The target is an FeS cluster biogenesis domain-containing protein from bacteria.

Target sequence: MFGLTTDEVKVTAAAREHLKRVVGGHAGLRLMILKGKGCGGNEYDLRGVTNDTIDPTDDRLEVEEGLTIFIPKTDVLMLFGTTIDYVEDSVGNRRIEIINPNEKGKCGCGLSVSF

Starting minibinder sequence: SREEEVEAVIRALEEVLRRHARSMSRMEKLELFQEAFLRLEDAGAISRRVMERMLRIAARYDPELYRILREFYDRYLAEASQ

Predicted starting complex, target first:
């Protein structure tokens, strides 16, 4: 089995702290790329998965104890070099941000979170 | 056969890039190479020689694409040899 590590997909300390709370009782979180949305960019979906809903063909990013991120095999290369951060926007709201250096010229791209 | 599948995938990859690479983002190119890789993997056709062919194609278009693919392929081959 081939697995991503935090060398390829980084998760900041702030994001780890927040996402561990978001996981709650789930087995982990699944990160997907929603392709073809926006102005040539992509959107991302981050949702909880349970042991019953894990796709066994997904790649696993073992971030730390209590936080595993599952990634569809088709999305692995596109996510190389990505940072998952937890940031405060200009009006004080906090959110998870997906920073993918492989995306250029995107506009209106965002993250959809479901639990 | 495996050899026929390798040639078909490589030919298709080269054709798409020759016709469309200038209008494709890095993300779109990465998706194309991932699809090609998975098709070859499903056919049992992955080898160092095949992956070096794919790397040479990638190098013609984007140095960063080449670096990402080399890291992925080298890790894949190291894991497969264990």
């Amino acid at each position: 089995m081939f697995g991503l590590t935090t060398d390829e997909v980084k998760v900041t300390a702030a994001a780890r702290e927040h996402l561990k709370r978001v996981v709650g009782g789930h087995a982990g979180l699944r990160l997907m790329i929603l392709k073809g949305k926006g102005c040539g960019g992509n959107e991302y979906d981050l949702r909880g998965v349970t042991n019953d809903t894990i796709d066994p063909t997904d790649d696993r990013l073992e971030v730390e104890e209590g936080l595993t991120i599952f990634i569809p095999k088709t999305d692995v290369l596109m996510l190389f070099g990505t940072t998952i951060d937890y940031v405060e926007d200009s009006v004080g709201n906090r959110r998870i941000e997906i920073i993918n250096p492989n995306e250029k010229g995107k506009c209106g791209c965002g993250l959809s979170v479901s639990f | 056969s495996r050899e026929e599948e390798v040639e078909a995938v490589i030919r298709a990859l080269e054709e798409v890039l020759r016709r469309h690479a200038r209008s494709m983002s890095r993300m779109e190119k990465l998706e194309l190479f991932q699809e090609a890789f998975l098709r070859l993997e499903d056919a049992g056709a992955i080898s160092r020689r095949v992956m070096e062919r794919m790397l040479r194609i990638a190098a013609r278009y984007d140095p960063e694409l080449y670096r990402i693919l080399r890291e992925f392929y080298d890790r894949y081959l190291a894991e497969a040899s264990q």

All structures and outcomes here were computed, by predicting each complex and assessing its interface, and none was measured.

The first mutant combined the binder substitutions p.Glu31Asp and p.Phe72Gln. Glu31, on helix 2, had touched target Met78 and formed a salt bridge with target Lys35, while Phe72, on helix 4, lay against the target's Phe2, Val76, Leu77 and Phe80. Computed against the starting design, the pair was strongly negative for binding. No reliable complex emerged. Putting a polar amide into a hydrophobic patch was a plausible cause, though the shorter acid may also have contributed. The starting design remained the parent, the best design so far and the basis for the next mutant.

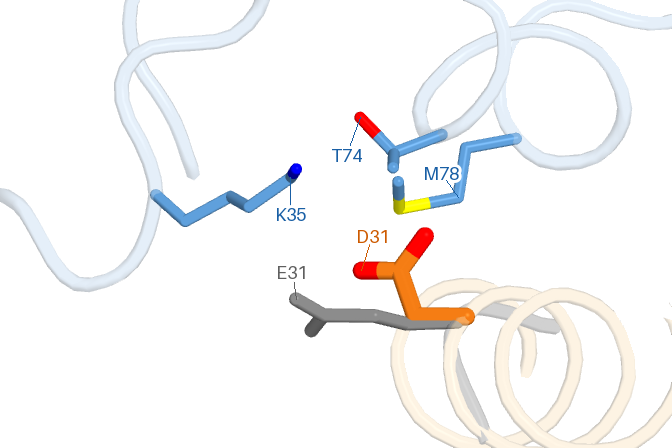
Binder p.Glu31Asp, overlaid on the parent's pose near target Lys35, Thr74 and Met78, with the old side chain gray, the new one orange and target residues blue. Here and below, any dashes link polar atoms that lie close in one sampled model; the text goes by what most predictions agree on, which may be fewer bonds.

Next, p.Leu38Gln was paired with p.Phe72Trp. Binder Leu38, on helix 2, had rested on target Lys73 and Thr74, and binder Phe72 on the hydrophobic patch. For this mutant, the predicted affinity declined sharply. The binder could not be placed with confidence. Tryptophan is aromatic but may have been too large for the site, an effect that could not be separated from that of the glutamine.

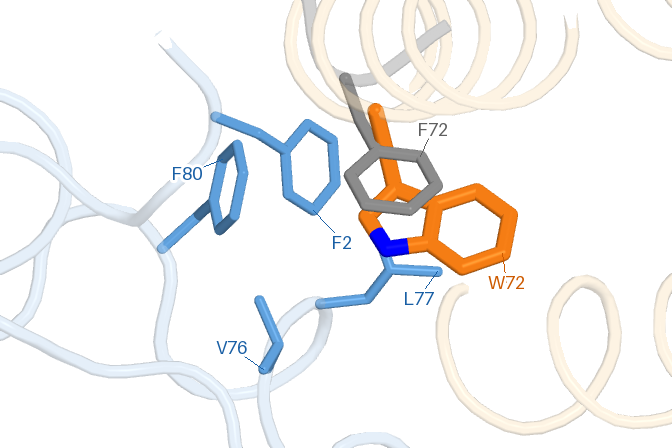
Binder p.Phe72Trp with target Phe2, Val76, Leu77 and Phe80.

The substitution p.Arg75Lys changed a helix 4 arginine that had touched target Phe2, hydrogen-bonded to the backbone of target Gly3 and formed a salt bridge with target Glu8. Our model suggested that it enhanced recognition of the target. Lysine lost the hydrogen bond but kept the other interactions and lay against Glu8. Elsewhere, binder Gln34 gained contact with target Lys73 and a hydrogen bond to the backbone of target Leu77. The smaller cation may have let the binder settle more favorably, and this mutant became the parent.

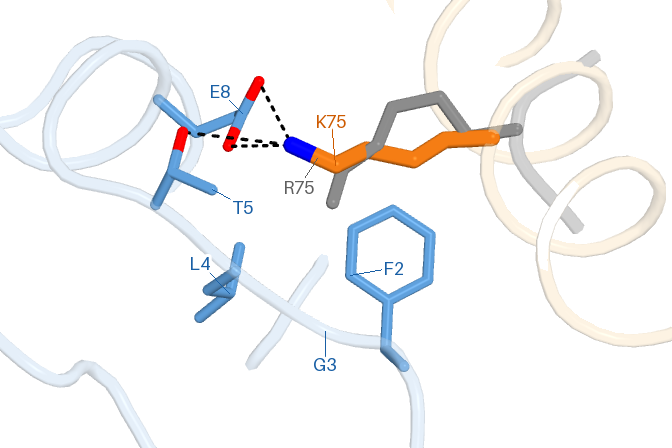
Binder p.Arg75Lys with target Phe2, Gly3, Leu4, Thr5 and Glu8.

Another mutant joined p.Phe72Tyr to the reversion p.Lys75Arg, altering the ring on the hydrophobic patch and the lysine beside target Phe2 and Glu8. When both were introduced into the parent, predicted binding declined. Tyrosine reached the same residues as phenylalanine, and arginine recovered its backbone bond, but binder Gln34 lost its recent gains and binder Glu41 lost a salt bridge with target Lys73. The reversion alone could account for the decline, so the effect of tyrosine stayed uncertain.

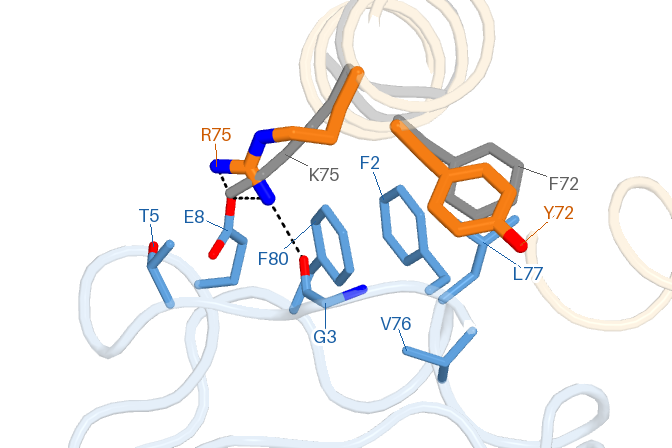
Binder p.Phe72Tyr and p.Lys75Arg with target Phe2, Gly3, Glu8, Val76, Leu77 and Phe80.

In p.Leu69Tyr, tyrosine replaced a helix 4 leucine that had leaned on target Leu77. This substitution was expected to weaken the complex greatly. The prediction gave no dependable binding arrangement, perhaps because a long, rigid ring could not fit the space that leucine had occupied.

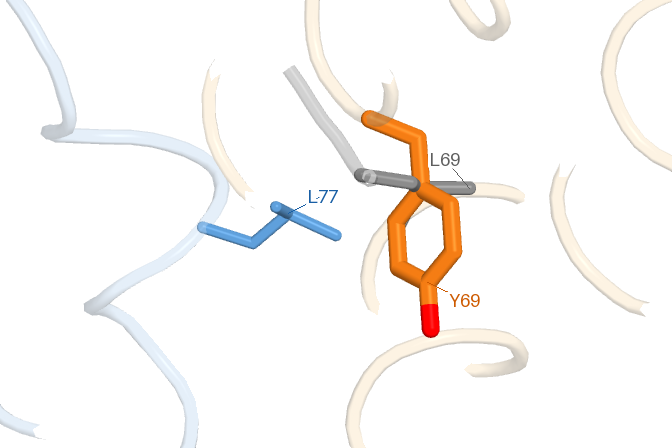
Binder p.Leu69Tyr with target Leu77.

The p.Glu31Ile mutant altered a glutamate that, in this parent, lay against target Lys35 and Met78. Scored against the parent, its predicted binding was judged far worse. Isoleucine kept only the Met78 contact, and its neighbors rearranged. Binder Leu30 lost target Met78, while binder Gln34 traded its packing against target Lys73 and Thr74 for Met78. A new backbone hydrogen bond between binder Met27 and target Asn102 did not compensate. The branched side chain may have disturbed the seating of helix 2.

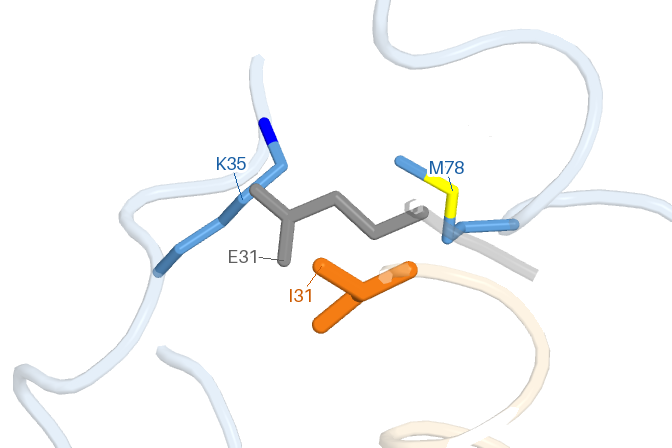
Binder p.Glu31Ile with target Lys35 and Met78.

The substitutions p.Met27Leu and p.Leu30Ile came together on helix 2. Met27 had touched the target's Met78, Asn100, Asn102 and Glu103, and Leu30 its Leu77, Met78 and Asn102. Computed against the parent, the outcome was strongly negative for binding. No trustworthy complex was found. Both replacements were still hydrophobic, which suggested that shape mattered at one or both positions.

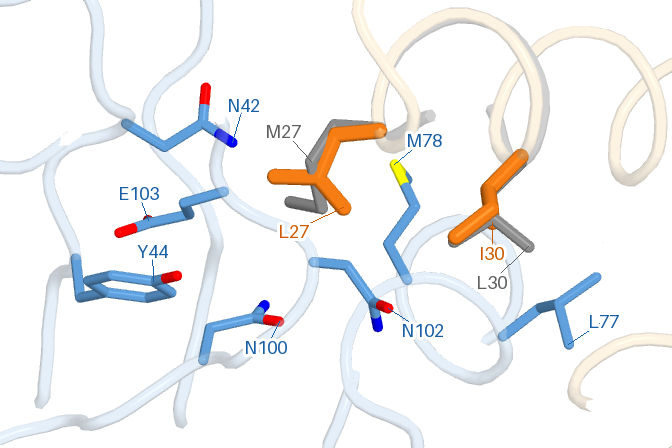
Binder p.Met27Leu and p.Leu30Ile with target Leu77, Met78, Asn100, Asn102 and Glu103.

With p.Leu38Lys and p.Leu69His, polar residues replaced the leucine on target Lys73 and Thr74 and the leucine on target Leu77. For this mutant, modelled affinity fell steeply, and the binder's position was left uncertain. The new lysine may have been repelled by target Lys73, histidine may have suited its nonpolar surroundings poorly, or both.

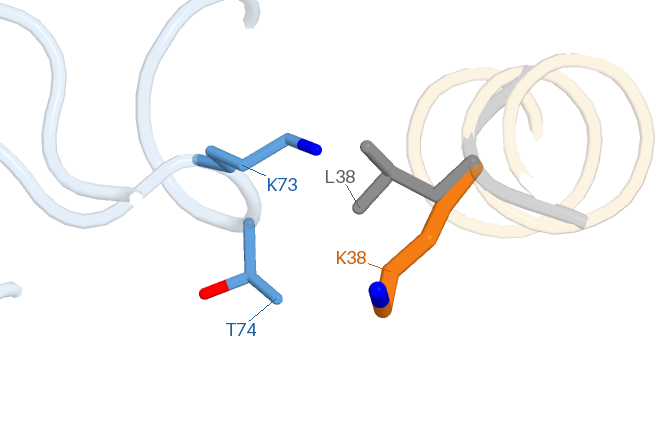
Binder p.Leu38Lys, overlaid on the parent's pose near target Lys73 and Thr74.

The substitution p.Gln34Ile changed a helix 2 glutamine that had lain along target Lys73, Thr74 and Leu77 and hydrogen-bonded to the Leu77 backbone. Our model suggested that it severely hindered recognition. No convincing bound structure resulted. An isoleucine side chain cannot form hydrogen bonds, so the likely cost was a polar anchor on the target's main chain.

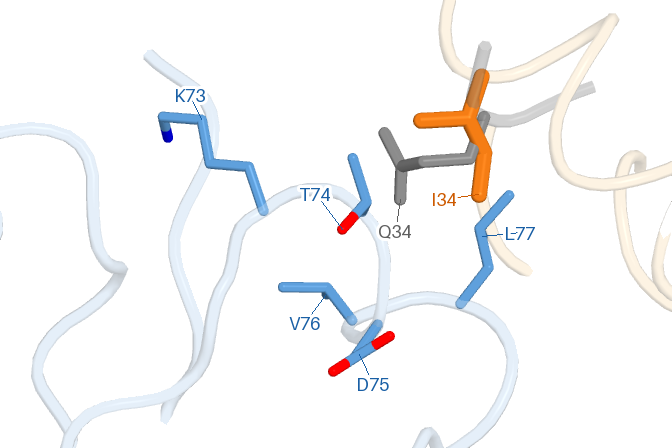
Binder p.Gln34Ile with target Lys73, Thr74, Asp75, Val76 and Leu77.

Also on helix 2, p.Phe33Met was combined with p.Leu38Asn. Phe33 had only grazed target Leu77, whereas Leu38 had rested on target Lys73 and Thr74. When these entered the parent, predicted binding improved. Met33 stayed at the margin, but Asn38 touched target Lys73 and hydrogen-bonded to its backbone. Binder Gln34 added a bond to the backbone of target Val76, binder Asp42 took over the Lys73 salt bridge from Glu41, and binder Lys75 lost touch with target Phe2. Richer backbone hydrogen bonding may explain the gain, although neither substitution was tested alone. Both were carried forward in the new parent.

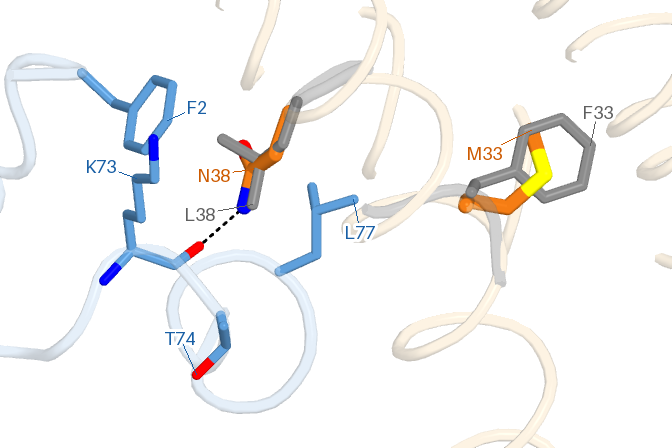
Binder p.Leu38Asn and p.Phe33Met with target Phe2, Lys73, Thr74 and Leu77.

The next mutant carried p.Glu31Leu and p.Phe72Ala. The glutamate had contacted target Lys35 and Met78, and the phenylalanine target Val76, Leu77 and Phe80. Together the substitutions were expected to weaken the complex greatly. The model settled on no clear placement. Alanine probably left the hydrophobic patch uncovered, though the leucine may have added to the damage.

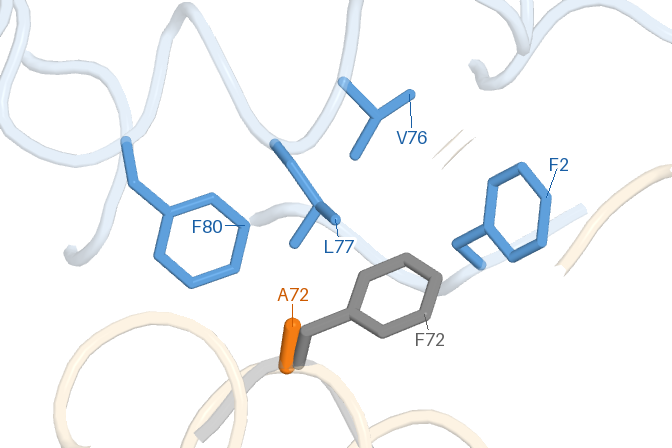
Binder p.Phe72Ala, overlaid on the parent's pose near target Phe2, Val76, Leu77 and Phe80.

Then p.Arg26Tyr, at a helix 2 arginine touching target Asn102, accompanied p.Glu31Leu beside target Lys35 and Met78. In the computed comparison with the parent, binding was judged far worse. There was no reliable interface to inspect. Leucine at position 31 was common to this mutant and the previous one, which hinted that hydrophobic bulk was unwelcome there without clearing the tyrosine.

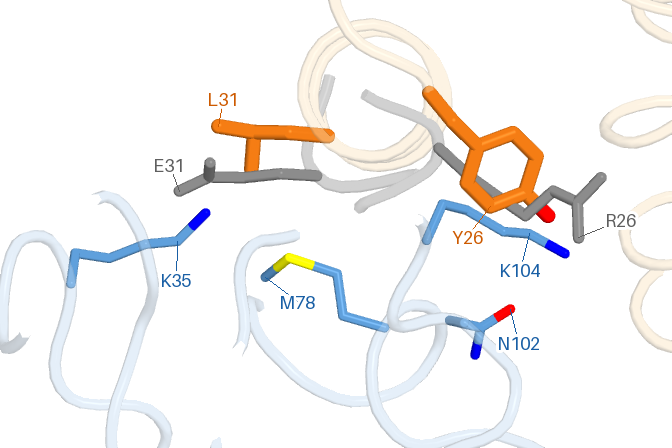
Binder p.Arg26Tyr and p.Glu31Leu with target Lys35, Met78, Asn102 and Lys104.

The substitution p.Ile68Asn replaced a helix 4 isoleucine that had sat against target Phe80. Computed against the parent, it was strongly negative for binding. Asparagine lost that contact and merely brushed target Asn102. The target's aromatic ring apparently needed a nonpolar partner, a role that an amide of similar size could not fill.

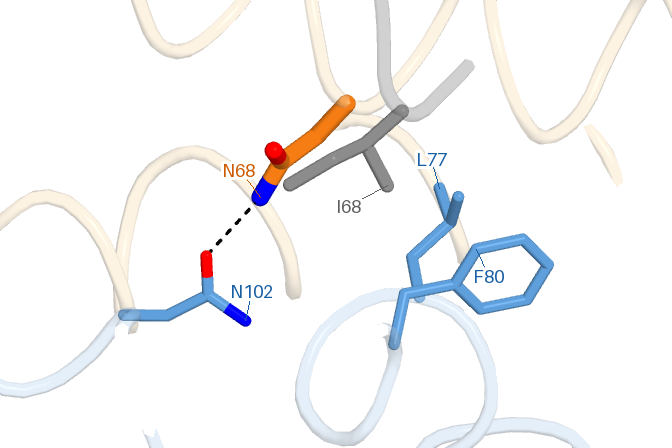
Binder p.Ile68Asn with target Leu77, Phe80 and Asn102.

In p.Leu30Tyr, an aromatic ring took the place of the leucine nestled among target Leu77, Met78 and Asn102. For this mutant, the predicted affinity dropped sharply, and no bound arrangement could be trusted. Tyrosine was probably too large for a position so central to the interface.

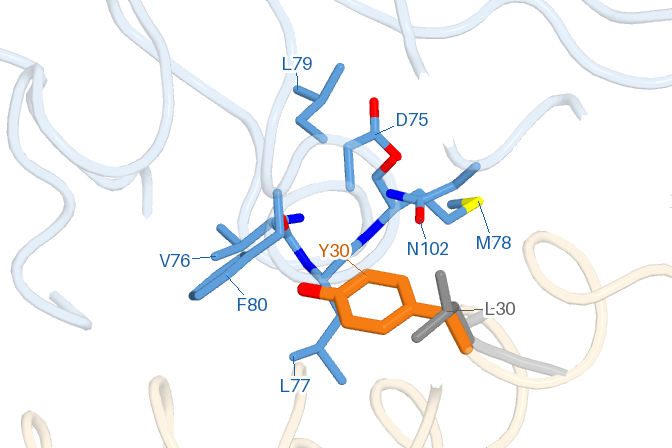
Binder p.Leu30Tyr, overlaid on the parent's pose near target Asp75 through Phe80 and Asn102.

The p.Gln34Tyr mutant changed a glutamine that by now hydrogen-bonded to the target backbone at Lys73, Val76 and Leu77 and also touched target Thr74. Our model suggested that the substitution greatly hindered recognition. The complex was poorly defined. As with isoleucine at this position, the replacement presumably could not imitate a slim amide that both donates and accepts hydrogen bonds.

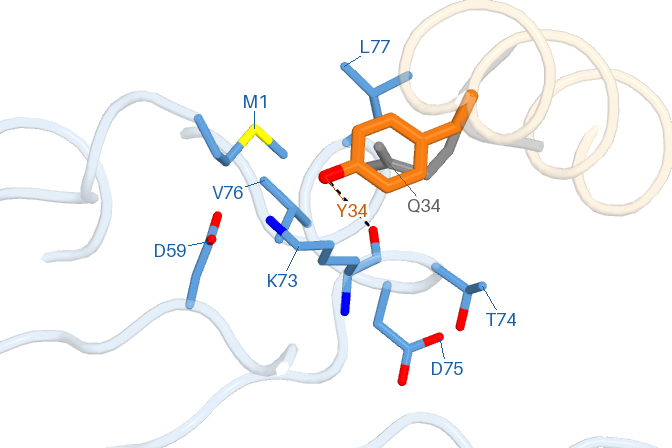
Binder p.Gln34Tyr with target Met1, Asp59 and Lys73 through Leu77.

The pair p.Phe37Ile and p.Glu41Met altered helix 2 residues that had no consistent contact with the target in the parent. When they were introduced, predicted binding declined steeply. Both new side chains reached target Phe2, so the contacts did not explain the result. Added hydrophobic contact was no guarantee of a better prediction.

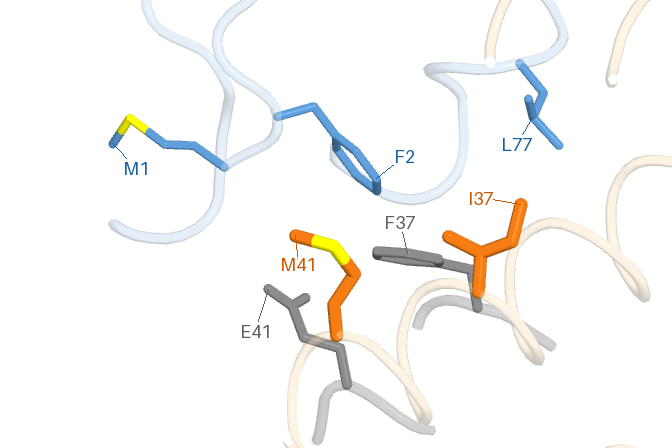
Binder p.Phe37Ile and p.Glu41Met with target Met1, Phe2 and Leu77.

Another mutant combined p.Leu30Phe with p.Lys75Leu. The leucine had touched target Leu77, Met78 and Asn102, and the lysine had formed a salt bridge with target Glu8. The pair was expected to leave the complex much weaker. The binder found no well-supported position. Crowding at position 30 would fit the earlier tyrosine result, but the loss of charge at position 75 could also have mattered.

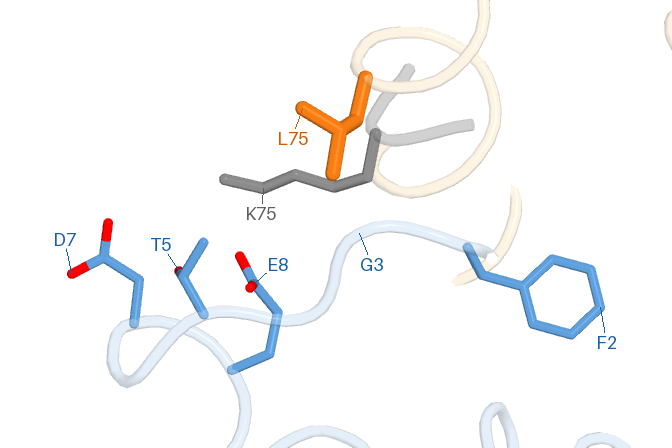
Binder p.Lys75Leu, overlaid on the parent's pose near target Phe2, Gly3, Thr5, Asp7 and Glu8.

On helix 4, p.Leu69Trp was paired with p.Phe72Gln. In this parent, Leu69 only skimmed target Leu77, while Phe72 covered target Val76, Leu77 and Phe80. Scored against the parent, the mutant's modelled binding was judged far worse. No credible complex formed in the prediction. Excess bulk at position 69 and a missing ring at position 72 were both plausible causes.

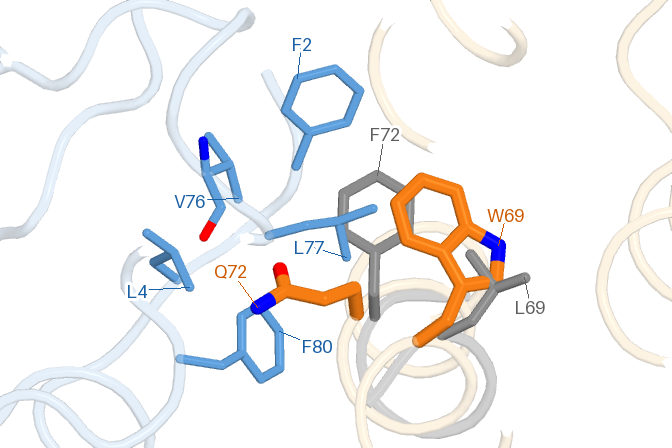
Binder p.Phe72Gln and p.Leu69Trp with target Phe2, Leu4, Val76, Leu77 and Phe80.

The substitutions p.Ser23Arg and p.Glu31Gly were made together. Ser23, on helix 1, had made no lasting contact with the target, and Glu31 had lain against target Lys35 and Met78. Computed against the parent, the outcome was positive for binding. Arginine lightly brushed target Cys107, Gly108 and Leu111, and glycine scarcely reached target Met78, so these contacts explained little. Removing the side chain at position 31 may have allowed a closer approach, but neither substitution could be credited alone. Both were kept.

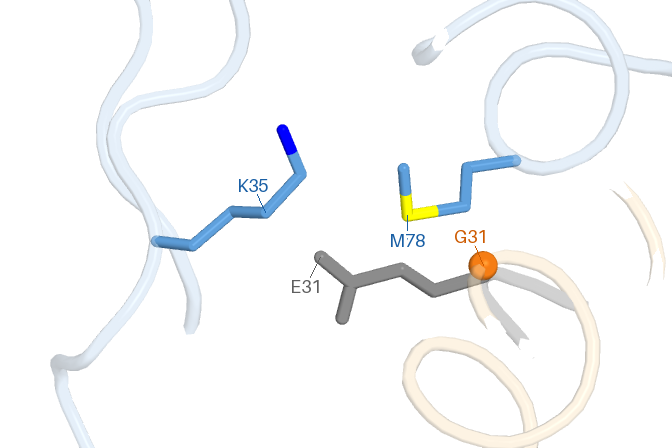
Binder p.Glu31Gly with target Lys35 and Met78.

That mutant was the best design overall. It carried p.Ser23Arg, p.Glu31Gly, p.Phe33Met, p.Leu38Asn and p.Arg75Lys, had a confidently modelled interface, and was predicted to bind far better than the starting design.

Final sequence: SREEEVEAVIRALEEVLRRHARRMSRMEKLGLMQEAFNRLEDAGAISRRVMERMLRIAARYDPELYRILREFYDKYLAEASQ

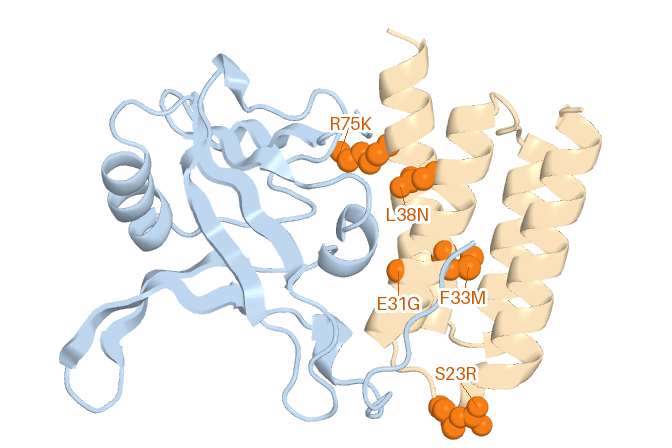
The whole final complex, with the target pale blue, the binder pale orange and the side chains that differ from the start as orange spheres.

The predictions favored a binder that covered the target's Phe2, Val76, Leu77, Met78 and Phe80 with well-fitted nonpolar side chains: Met27 and Leu30 on helix 2, and Ile68, Leu69 and the aromatic Phe72 on helix 4. Beside these, they favored amides at binder positions 34 and 38 to hydrogen-bond with the target backbone, and lysine over arginine at position 75, opposite target Glu8. The best design also paired binder Asp42 with target Lys73 and had glycine at position 31. Its interface extended to the target's Leu111, Val113 and Phe115 through binder residues including Leu13, Val16, Met24 and Leu32, although no substitution tested those residues.

The predictions disfavored larger rings at binder positions 30 and 69, a polar residue at 68, branched hydrophobic bulk at 31 and loss of the glutamine at 34. Mutants that replaced Phe72 also fared worse, though always alongside another substitution. Overall, the modelled target preferred a binder that preserved its central hydrophobic fit and was adjusted around the edges.